Mutating an antibody Fv against methylated-DNA--protein-cysteine methyltransferase

The target is methylated-DNA--protein-cysteine methyltransferase: MPKDTFKNSNLSFSEHIYQLLLDVPKGKITTYSALAAAANSRAVRAVGSAMRKNPYPIIVPCHRVIKSNGQIGDYALGGKAIKAKLLQLEGIEVVDGQVQNLAAVLFDFSNR

The starting Fv, numbered sequentially along each chain, is: VH: EVTLKESGPALVKPTQTLTLTCTFSGFSLSTKYELFGWIRQPPGKALEWLANILLEIIELYNPSLKNRLTISKDTSKNQVVLTMTNMDPVDTATYYCARYMSAGIRVWGQGTMVTVSS VL: DIQMTQSPSSLSASVGDRVTITCLASEDISDLLAWYQQKPGKAPKLLIYAADSLESGVPSRFSGSGSGTDYTLTISSLQPEDFATYYCQQQSGYPYTFGGGTKVEIK

Predicted structure:
């Protein structure tokens, strides 16, 4: 359902970001900068804004977007604590807000 | 749209356990992913967050009250339930059920006043 | 805990006045801030979410601004129905704290 919403070729920046994010599966994560790059943009702050305003949290998995240094960052639907618990439910180890074994869980947009 | 209504006792004696029920309606497919919670407001005072629940299994509690609070969600009854043990007169407040969206509480229940006195 | 310092605690203004209410967070809350309006005997009502996004059905005279630790609610032209207490709330850091409130009285 959300994927069909975002198929239009005249997508807004946020809608484009949400479309890309739908491809990041349970058990994988991406970063704000990687997601911006996948959208052919350097507007990392605009990606952050799109995450904060996500109308379909969990379905459009903004909880899977973290900082490049492995810190999970903030989360609009209940803050960092909820984000950590969602990631842990998806099998991603998070300790003190830090994703463990970051390289093993990063999603590669080039293999889509 | 989801609507919320609180129910429970208006009067509770000190040391008793309070159970509040929030009944929600106007469901859509996305509502199982919605964040629900409870907020209270003592008479004439500021709002205080109590607890949140997401996906029926992710529970967060105000640390100052965490040993006294239990939140649960029963999707089959369209209910979110708050239990608060060992009530004290300082817990006298209006209790609100809340439904969140990105960075805000979109829907508040009408509130239920709970008085704790002997 | 993230402290939310809301100012002023009360104000009096005339219909048509521009009103500004501020919230200062003790640390960066990443624009995860909401503004609520509460009238006597009623539940709070959401005005602004994510610091600057106007909730559906809220009059356009209300706006939110700010970033980091400093946030502002503005009422561009105060109306009689805007007599209420206003609260901010951060949703970045657990526990989710509210400001102390700003009571707006119409002269």
């Amino acid at each position: 359902m959300p994927k069909d919403t975002f198929k239009n070729s005249n997508l807004s920046f946020s809608e484009h970001i949400y479309q890309l994010l739908l491809d990041v599966p349970k058990g994988k994560i991406t970063t704000y900068s990687a997601l911006a790059a996948a959208a052919n943009s350097r507007a990392v702050r605009a990606v952050g804004s799109a995450m904060r305003k996500n109308p379909y949290p969990i379905i459009v998995p903004c909880h899977r977007v973290i900082k490049s240094n492995g810190q999970i960052g903030d989360y609009a639907l209940g803050g960092k604590a909820i984000k950590a618990k969602l990631l842990q439910l998806e099998g991603i180890e998070v300790v003190d807000g830090q994703v463990q074994n970051l390289a093993a869980v990063l999603f590669d947009f080039s293999n889509r | 749209e989801v609507t919320l209504k609180e129910s429970g006792p208006a009067l509770v004696k000190p040391t008793q356990t309070l159970t509040l029920t929030c009944t929600f309606s106007g469901f859509s497919l996305s509502t199982k992913y919605e964040l629900f919670g409870w907020i209270r407001q003592p008479p004439g005072k500021a709002l205080e967050w109590l607890a949140n629940i997401l996906l029926e299994i992710i529970e967060l509690y105000n640390p100052s009250l965490k040993n006294r609070l239990t939140i649960s969600k029963d999707t089959s009854k369209n209910q979110v339930v708050l239990t608060m043990t060992n009530m004290d007169p300082v817990d006298t407040a209006t209790y609100y059920c809340a439904r969140y969206m990105s960075a805000g509480i979109r829907v508040w229940g009408q509130g239920t006043m709970v008085t704790v006195s002997s | 805990d993230i402290q939310m310092t809301q100012s002023p605690s009360s104000l009096s203004a005339s219909v048509g006045d521009r009103v500004t209410i501020t919230c200062l967070a003790s640390e960066d809350i990443s624009d995860l801030l909401a503004w609520y309006q509460q009238k006597p005997g009623k539940a709070p009502k959401l005005l602004i979410y994510a610091a600057d996004s106007l909730e559906s059905g809220v009059p356009s005279r209300f706006s939110g601004s700010g970033s980091g630790t400093d946030y502002t609610l503005t009422i561009s032209s105060l109306q009689p129905e805007d007599f209420a207490t206003y609260y901010c709330q951060q949703q970045s850091g657990y526990p989710y704290t509210f400001g102390g409130g700003t009571k707006v009285e119409i002269k």

All structures and binding outcomes here are computed predictions, not measurements.

The first mutant carries VL S53P, at a CDR-L2 serine that only grazes target K53. Does it damage binding?

Result: It doesn't; predicted binding is about the same, and the starting design remains the parent. The proline rests against target K53 while VL A50 loses its contact there, so one contact may simply replace another.

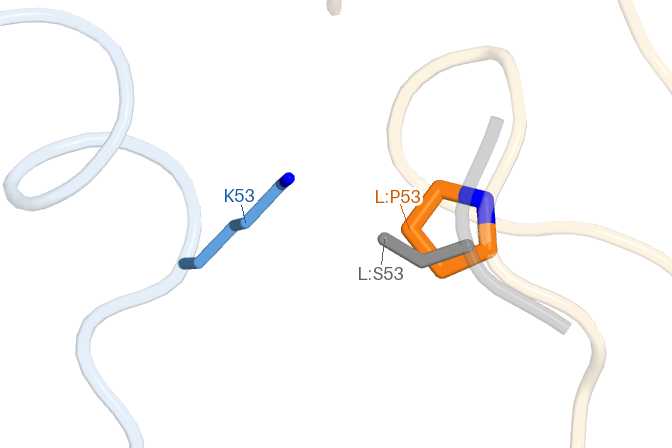
VL S53P beside target K53, with the old side chain in gray, the new one in orange and the target in blue. Here and below, any dashes link polar atoms that lie close in one sampled model; only those that persist from model to model count as bonds in the text.

VL L32, in CDR-L1, lies against target R52, D74 and A76. In which direction does VL L32I shift affinity?

Result: Upward; predicted affinity rises, and this mutant becomes the parent. Isoleucine keeps the same neighbors, and VL S30 gains a backbone hydrogen bond to target R52. Branching closer to the backbone may settle the loop while preserving its hydrophobic contact.

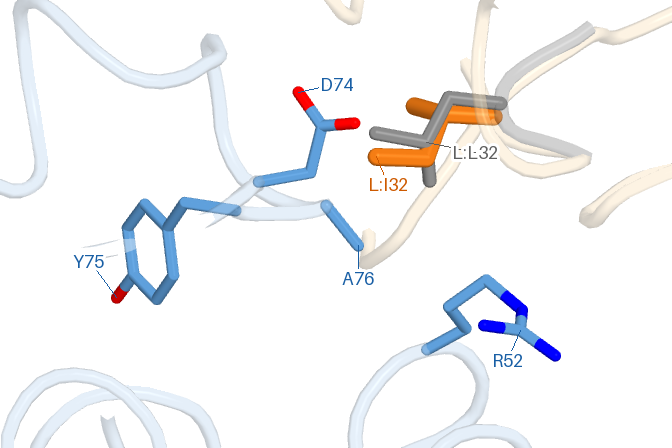
VL L32I with target R52, D74, Y75 and A76.

VH S102, in CDR-H3, touches target K53 and hydrogen-bonds to the backbone of target N54. Is binding weaker or stronger with VH S102E?

Result: Far weaker, by prediction. Glutamate contacts target R52, K53 and N54 but loses the hydrogen bond. The basic neighbors might seem to invite an acid, yet a small hydroxyl that fits against the backbone appears to matter more.

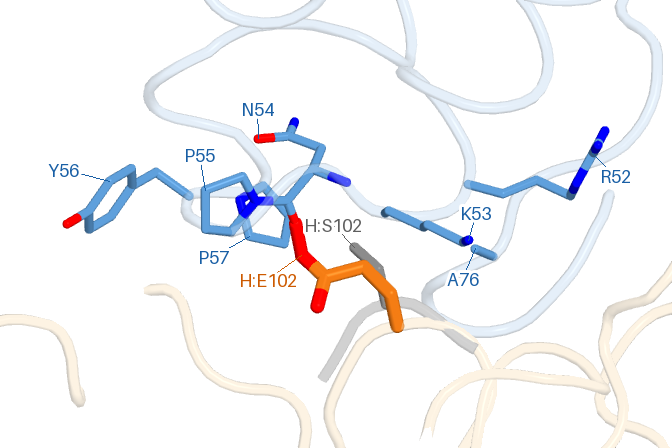
VH S102E with the target stretch from R52 to P57, and target A76.

VL D31, in CDR-L1, lies against target R52 and forms a salt bridge with it. Would VL D31Y hurt binding?

Result: No, it is predicted to be essentially neutral, and the parent stays. Tyrosine still touches target R52, but the salt bridge goes, as do the contacts of VL S30 and I32 with that arginine. An aromatic ring against arginine may make up the difference.

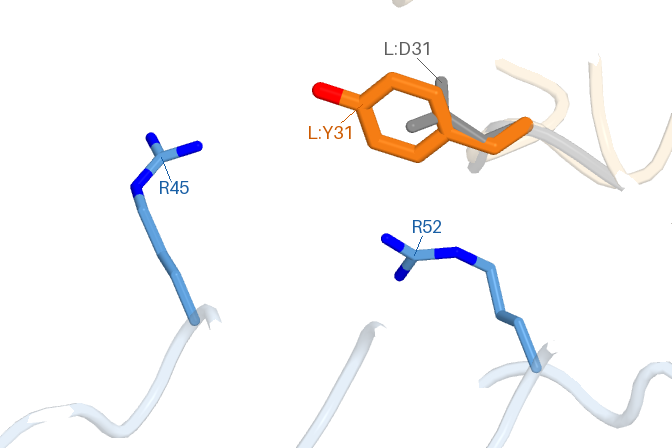
VL D31Y with target R45 and R52.

The next mutant pairs VH I58D with VL Q91M. VH I58, in CDR-H2, sits against K85, L86 and L89 on a target helix, while VL Q91, in CDR-L3, shares a backbone hydrogen bond with target G79. Does the pair damage binding?

Result: It does; predicted binding suffers. Aspartate keeps only target K85, methionine lacks the backbone bond, and VH Y33 loses target I59. Giving up hydrophobic contact with the helix's leucines is a plausible cost, though either mutation could be responsible.

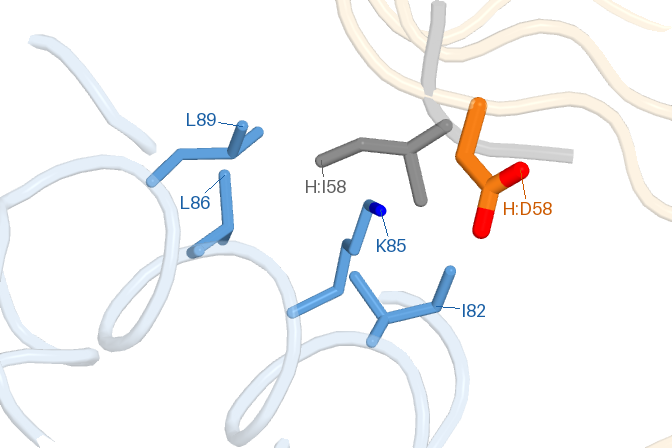
VH I58D with target I82, K85, L86 and L89.

VH L55, in CDR-H2, brushes target L86 and L89, and the framework residue VL Y49 has no lasting target contact. Which way does affinity move with VH L55I and VL Y49F?

Result: Downward; predicted affinity drops. The isoleucine only skims target I58 and L89, and the phenylalanine makes no stable contact. The contacts do not explain this loss.

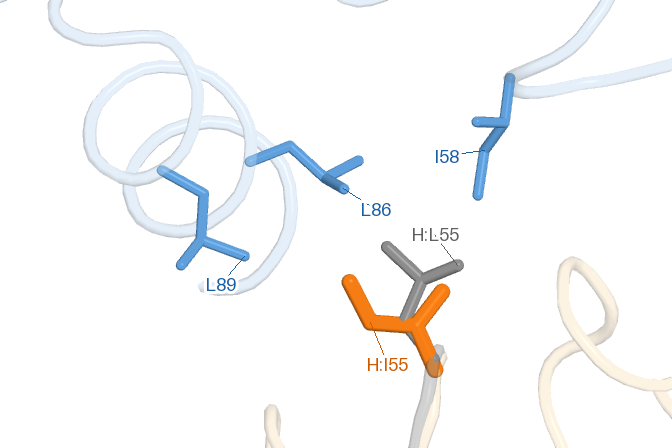
VH L55I with target I58, L86 and L89.

VH Y100, in CDR-H3, makes glancing contact with target L77. Is binding weaker or stronger when VH Y100G accompanies the same framework mutation, VL Y49F?

Result: Weaker, in the prediction. Neither new residue holds on to the target. Glycine may loosen CDR-H3, but this mutant and the previous one share VL Y49F, so the missing framework hydroxyl is also a candidate.

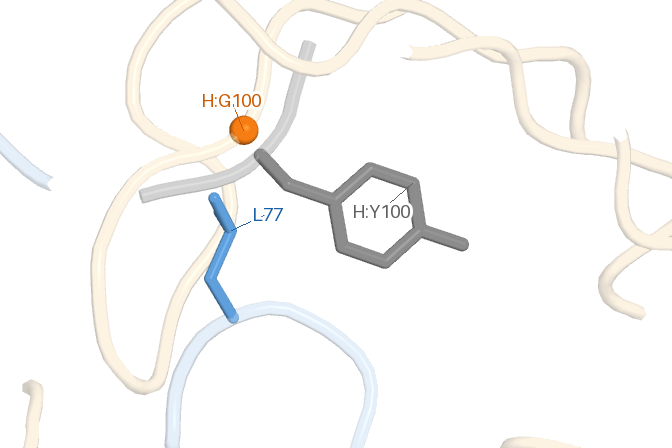
VH Y100G with target L77.

VH A103, in CDR-H3, forms a backbone-to-backbone hydrogen bond with target A76. Does VH A103V hurt binding?

Result: Yes, modelled binding suffers. Valine touches target A76, but the backbone bond is gone. VH L55 gains contact with target I58, and VH S102 bonds to the backbone of target R52, without making up the loss. The bulkier side chain probably holds the backbones apart.

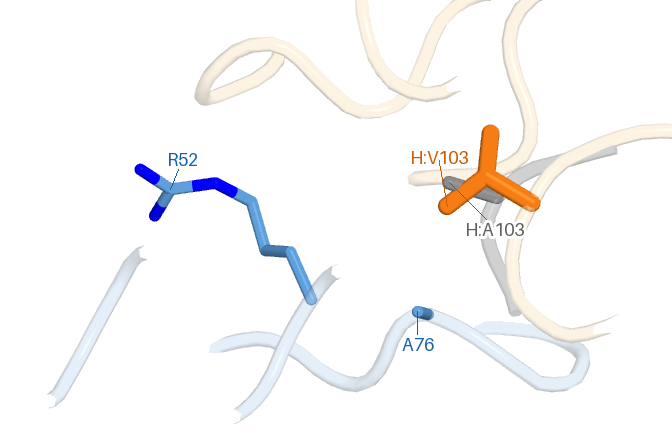
VH A103V with target R52 and A76.

At the same alanine, VH A103I now comes with VL Y96L. VL Y96, in CDR-L3, lies against target G78 and hydrogen-bonds to its backbone. Does this combination damage binding?

Result: It does; computed binding weakens. Isoleucine touches target R52 and A76 without the backbone bond, leucine has no stable contact, VL D31 loses target R52, and VL S30 no longer packs against target D74. This fits crowding at VH position 103, although the two mutations are not separated here.

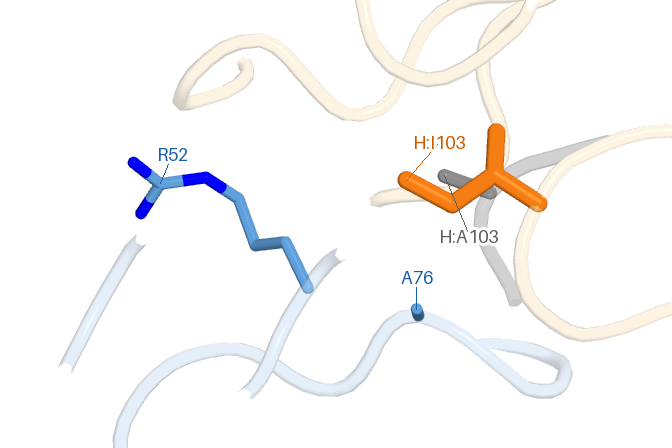
VH A103I with target R52 and A76.

VH L60, in CDR-H2, rests on target A81 and I82, while VL G93, in CDR-L3, has no regular partner on the target. In which direction do VH L60E and VL G93D shift affinity?

Result: Upward; predicted affinity rises, and both mutations join VL L32I in the parent. Glutamate keeps target I82, aspartate makes no lasting contact, and hydrogen bonds from VL Q91 to target G79 and VL S92 to target D74 disappear. These contacts do not account for the gain, though added negative charge may suit the helix carrying target K80 and K85.

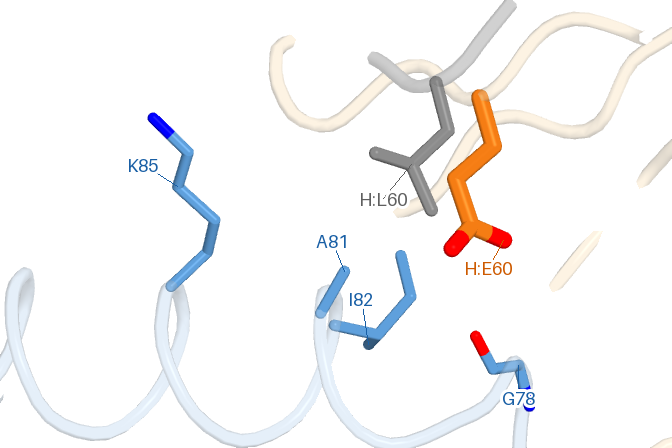
VH L60E with target G78, A81, I82 and K85.

VH L54, in CDR-H2, nestles among target I58, L77 and L86. Is binding weaker or stronger with VH L54G?

Result: Much weaker, as modelled. Glycine reaches none of them, and VH Y33 loses target I59, although VL S92 regains its bond to target D74. Removing the leucine probably leaves a gap in a hydrophobic cluster.

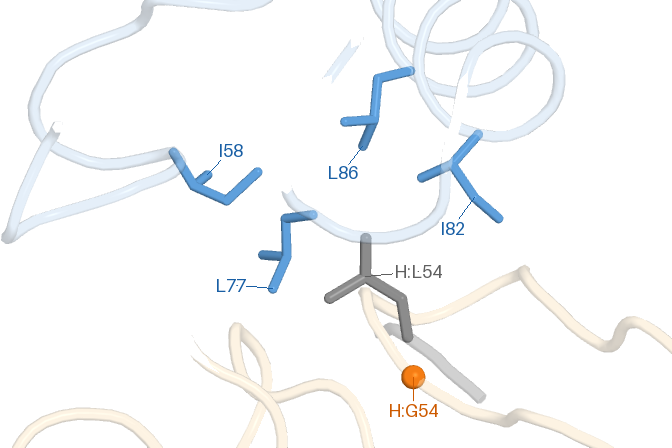
VH L54G with target I58, L77, I82 and L86.

VL Y94, in CDR-L3, leans on target A81, and VL Y49 still has no consistent target contact. Would VL Y49D with VL Y94T hurt binding?

Result: Yes, predicted binding suffers badly. Neither new residue engages the target. VH L54 gains target I82, but hydrogen bonds vanish from VH S102 to target N54, VH A103 to target A76 and VL S53 to target K53. One or both tyrosines may help position the binding loops.

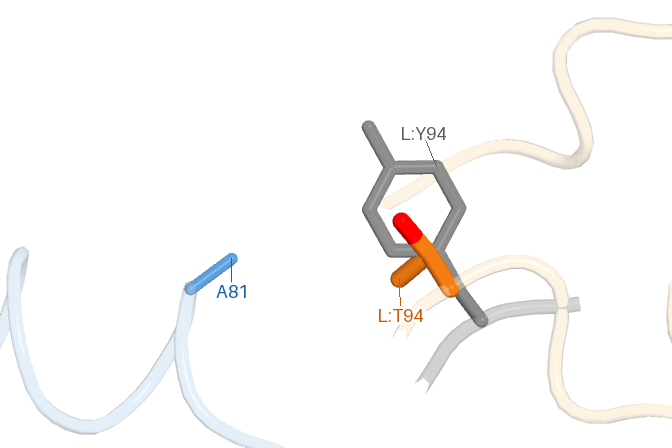
VL Y94T with target A81.

In the parent, VL D31 forms its salt bridge with target R52, and VL Y96 touches target G78 and G79, bonding to the G78 backbone. Do VL D31E and VL Y96L together damage binding?

Result: They don't; predicted binding improves, and both enter the parent. Glutamate keeps the salt bridge, while leucine only grazes target G78. VH E60 gains a salt bridge with target K85, and VL Q91 and S92 form backbone bonds with target G79 and K80, respectively. A longer acid and a smaller CDR-L3 side chain may let the Fv seat differently, but neither can be credited alone.

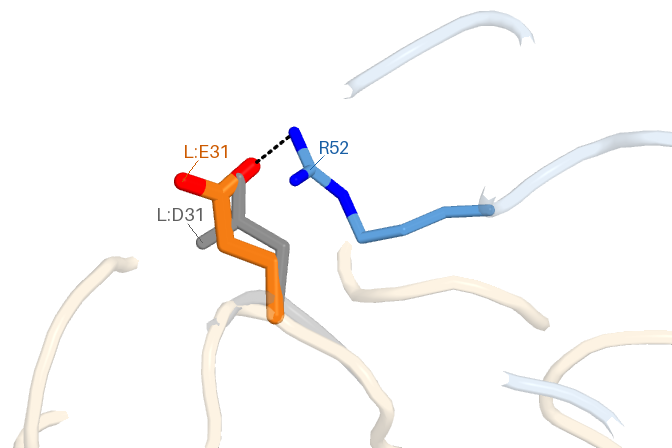
VL D31E with target R52.

VH S102 still touches target K53 and bonds to the backbone of target N54. Which way does VH S102F move affinity?

Result: Steeply downward, by prediction. Phenylalanine lies against target N54 and P57 but cannot supply the side-chain hydrogen bond. An acid and an aromatic ring both fare poorly here, which points to serine's small size and hydroxyl as the useful features.

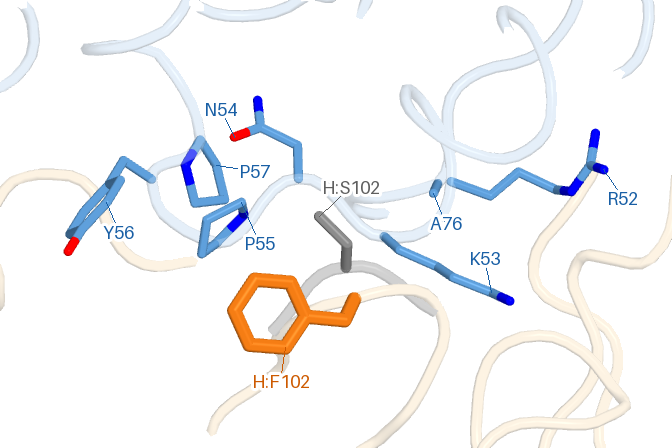
VH S102F with the target stretch from R52 to P57, and target A76.

VH E60 pairs with target K85. VL S30, in CDR-L1, touches and hydrogen-bonds to target D74, and its backbone bonds to target R52. Is binding weaker or stronger with VH E60K and VL S30H?

Result: Weaker, as computed. Lysine loses the salt bridge and merely brushes target A81 and I82, while histidine touches target D74 without either hydrogen bond. VH E59 also loses target K85, and VL I32 loses target D74. Repulsion between lysines and the loss of the serine's bonds could each contribute.

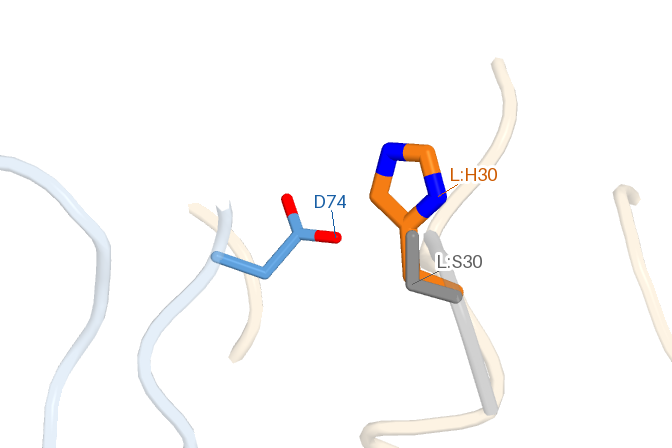
VL S30H with target D74.

VH E59, in CDR-H2, bonds through its backbone to target K85, and VL D52, in CDR-L2, forms a salt bridge with target K53. Do VH E59W and VL D52Y hurt binding?

Result: Yes, the predicted loss is large. Tryptophan keeps the backbone bond, and VH E60 gains target A81. However, the tyrosine leaves target K53, as do VH S102 and VL A50, and VL S30 loses its bond to target R52. Disruption around K53 is a likely cause, though both mutations remove negative charge.

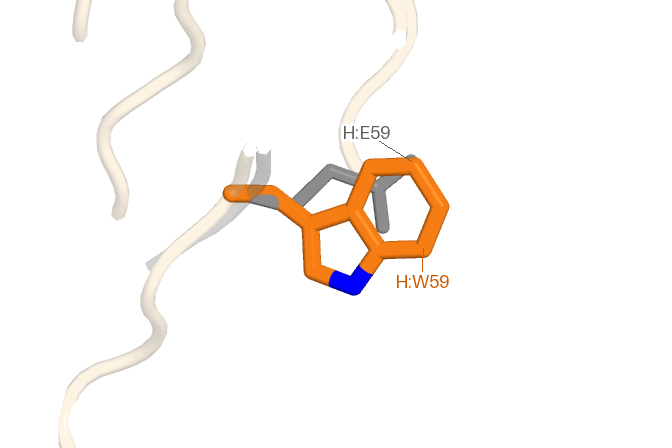
A close-up of VH E59W, with no target residue near enough to be drawn.

VH M101, in CDR-H3, lightly touches target A76 and L77, while VL A50, in CDR-L2, sits against target K53. Do VH M101L and VL A50Y damage binding?

Result: They do; expected binding falls. Leucine reaches target P57, tyrosine meets target R52 and A76, and VH L55 gains target I58. Meanwhile VH S102 loses target K53 and N54, and VL S30 loses its bond to target R52. The new packing may come at the expense of better-placed hydrogen bonds.

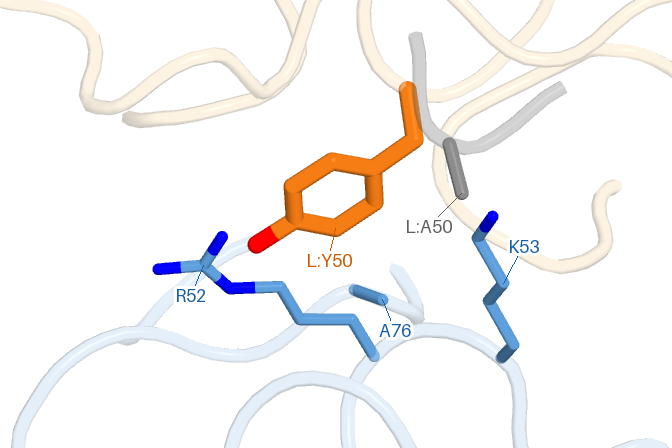
VL A50Y with target R52, K53 and A76.

VH I58 still lies along target K85, L86 and L89. In which direction does VH I58E shift affinity?

Result: Downward; predicted affinity drops sharply. Glutamate touches target I82 and K85 but leaves the leucines. VH L54 gains target I82, while VH E59 and E60 lose their bonds to target K85. In line with the earlier aspartate mutant, this position appears to need a hydrophobic side chain despite the nearby lysine.

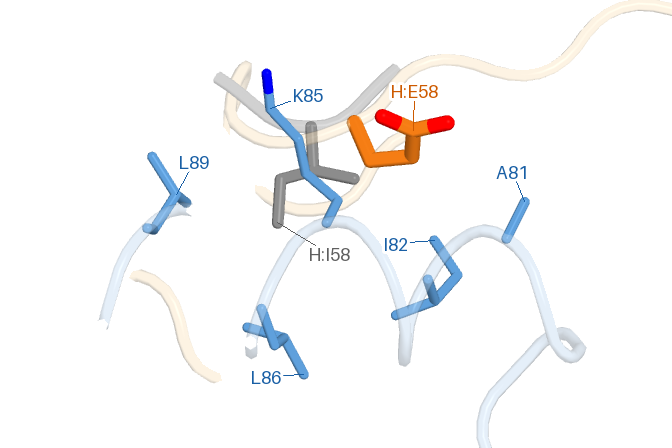
VH I58E with target A81, I82, K85, L86 and L89.

The best design of the series carries VH L60E with VL D31E, L32I, G93D and Y96L. It is predicted to bind far better than the start, and its interface is modelled with confidence.

Its sequence is: VH: EVTLKESGPALVKPTQTLTLTCTFSGFSLSTKYELFGWIRQPPGKALEWLANILLEIIEEYNPSLKNRLTISKDTSKNQVVLTMTNMDPVDTATYYCARYMSAGIRVWGQGTMVTVSS VL: DIQMTQSPSSLSASVGDRVTITCLASEDISEILAWYQQKPGKAPKLLIYAADSLESGVPSRFSGSGSGTDYTLTISSLQPEDFATYYCQQQSDYPLTFGGGTKVEIK

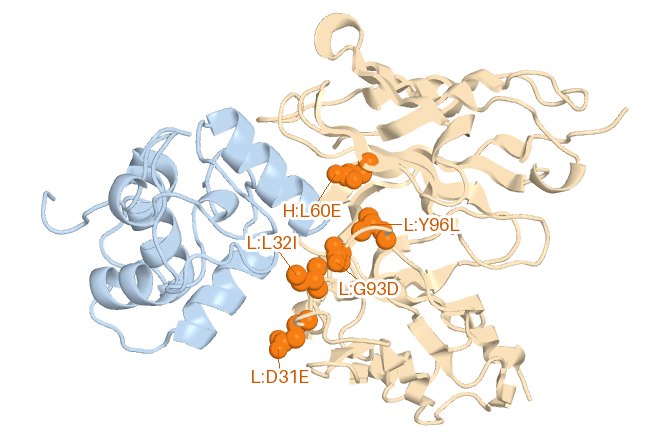
The whole final complex, with the target in pale blue, the Fv in pale orange and the side chains that differ from the start as orange spheres.

Against this target, the predictions favor hydrophobic VH side chains over the patch formed by target I58, I59, L77, L86 and L89. VH L54 and VH I58 have the clearest support, with VH Y33, L35 and I57 completing the contact. In CDR-H3 they favor small residues that can hydrogen-bond to the target backbone: serine at VH 102 for target N54, and alanine at VH 103 for target A76.

Around these, the favored design sets acids against basic residues: VL E31 at target R52, VL D52 at target K53 and VH E60 at target K85. The evidence for them comes from paired mutations, and tyrosine does about as well as aspartate at VL 31. Isoleucine is preferred to leucine at VL 32, and the CDR-L3 backbone bonds to target G79 and K80.

The predictions argue against glycine at VH 54, acids at VH 58 and larger side chains at VH 102 or 103. Every mutant that replaces VL Y49 also loses ground, although that change is never tested alone. An extra packing contact or a nearby opposite charge is seldom worth giving up hydrophobic cover or the hydrogen bonds of CDR-H3.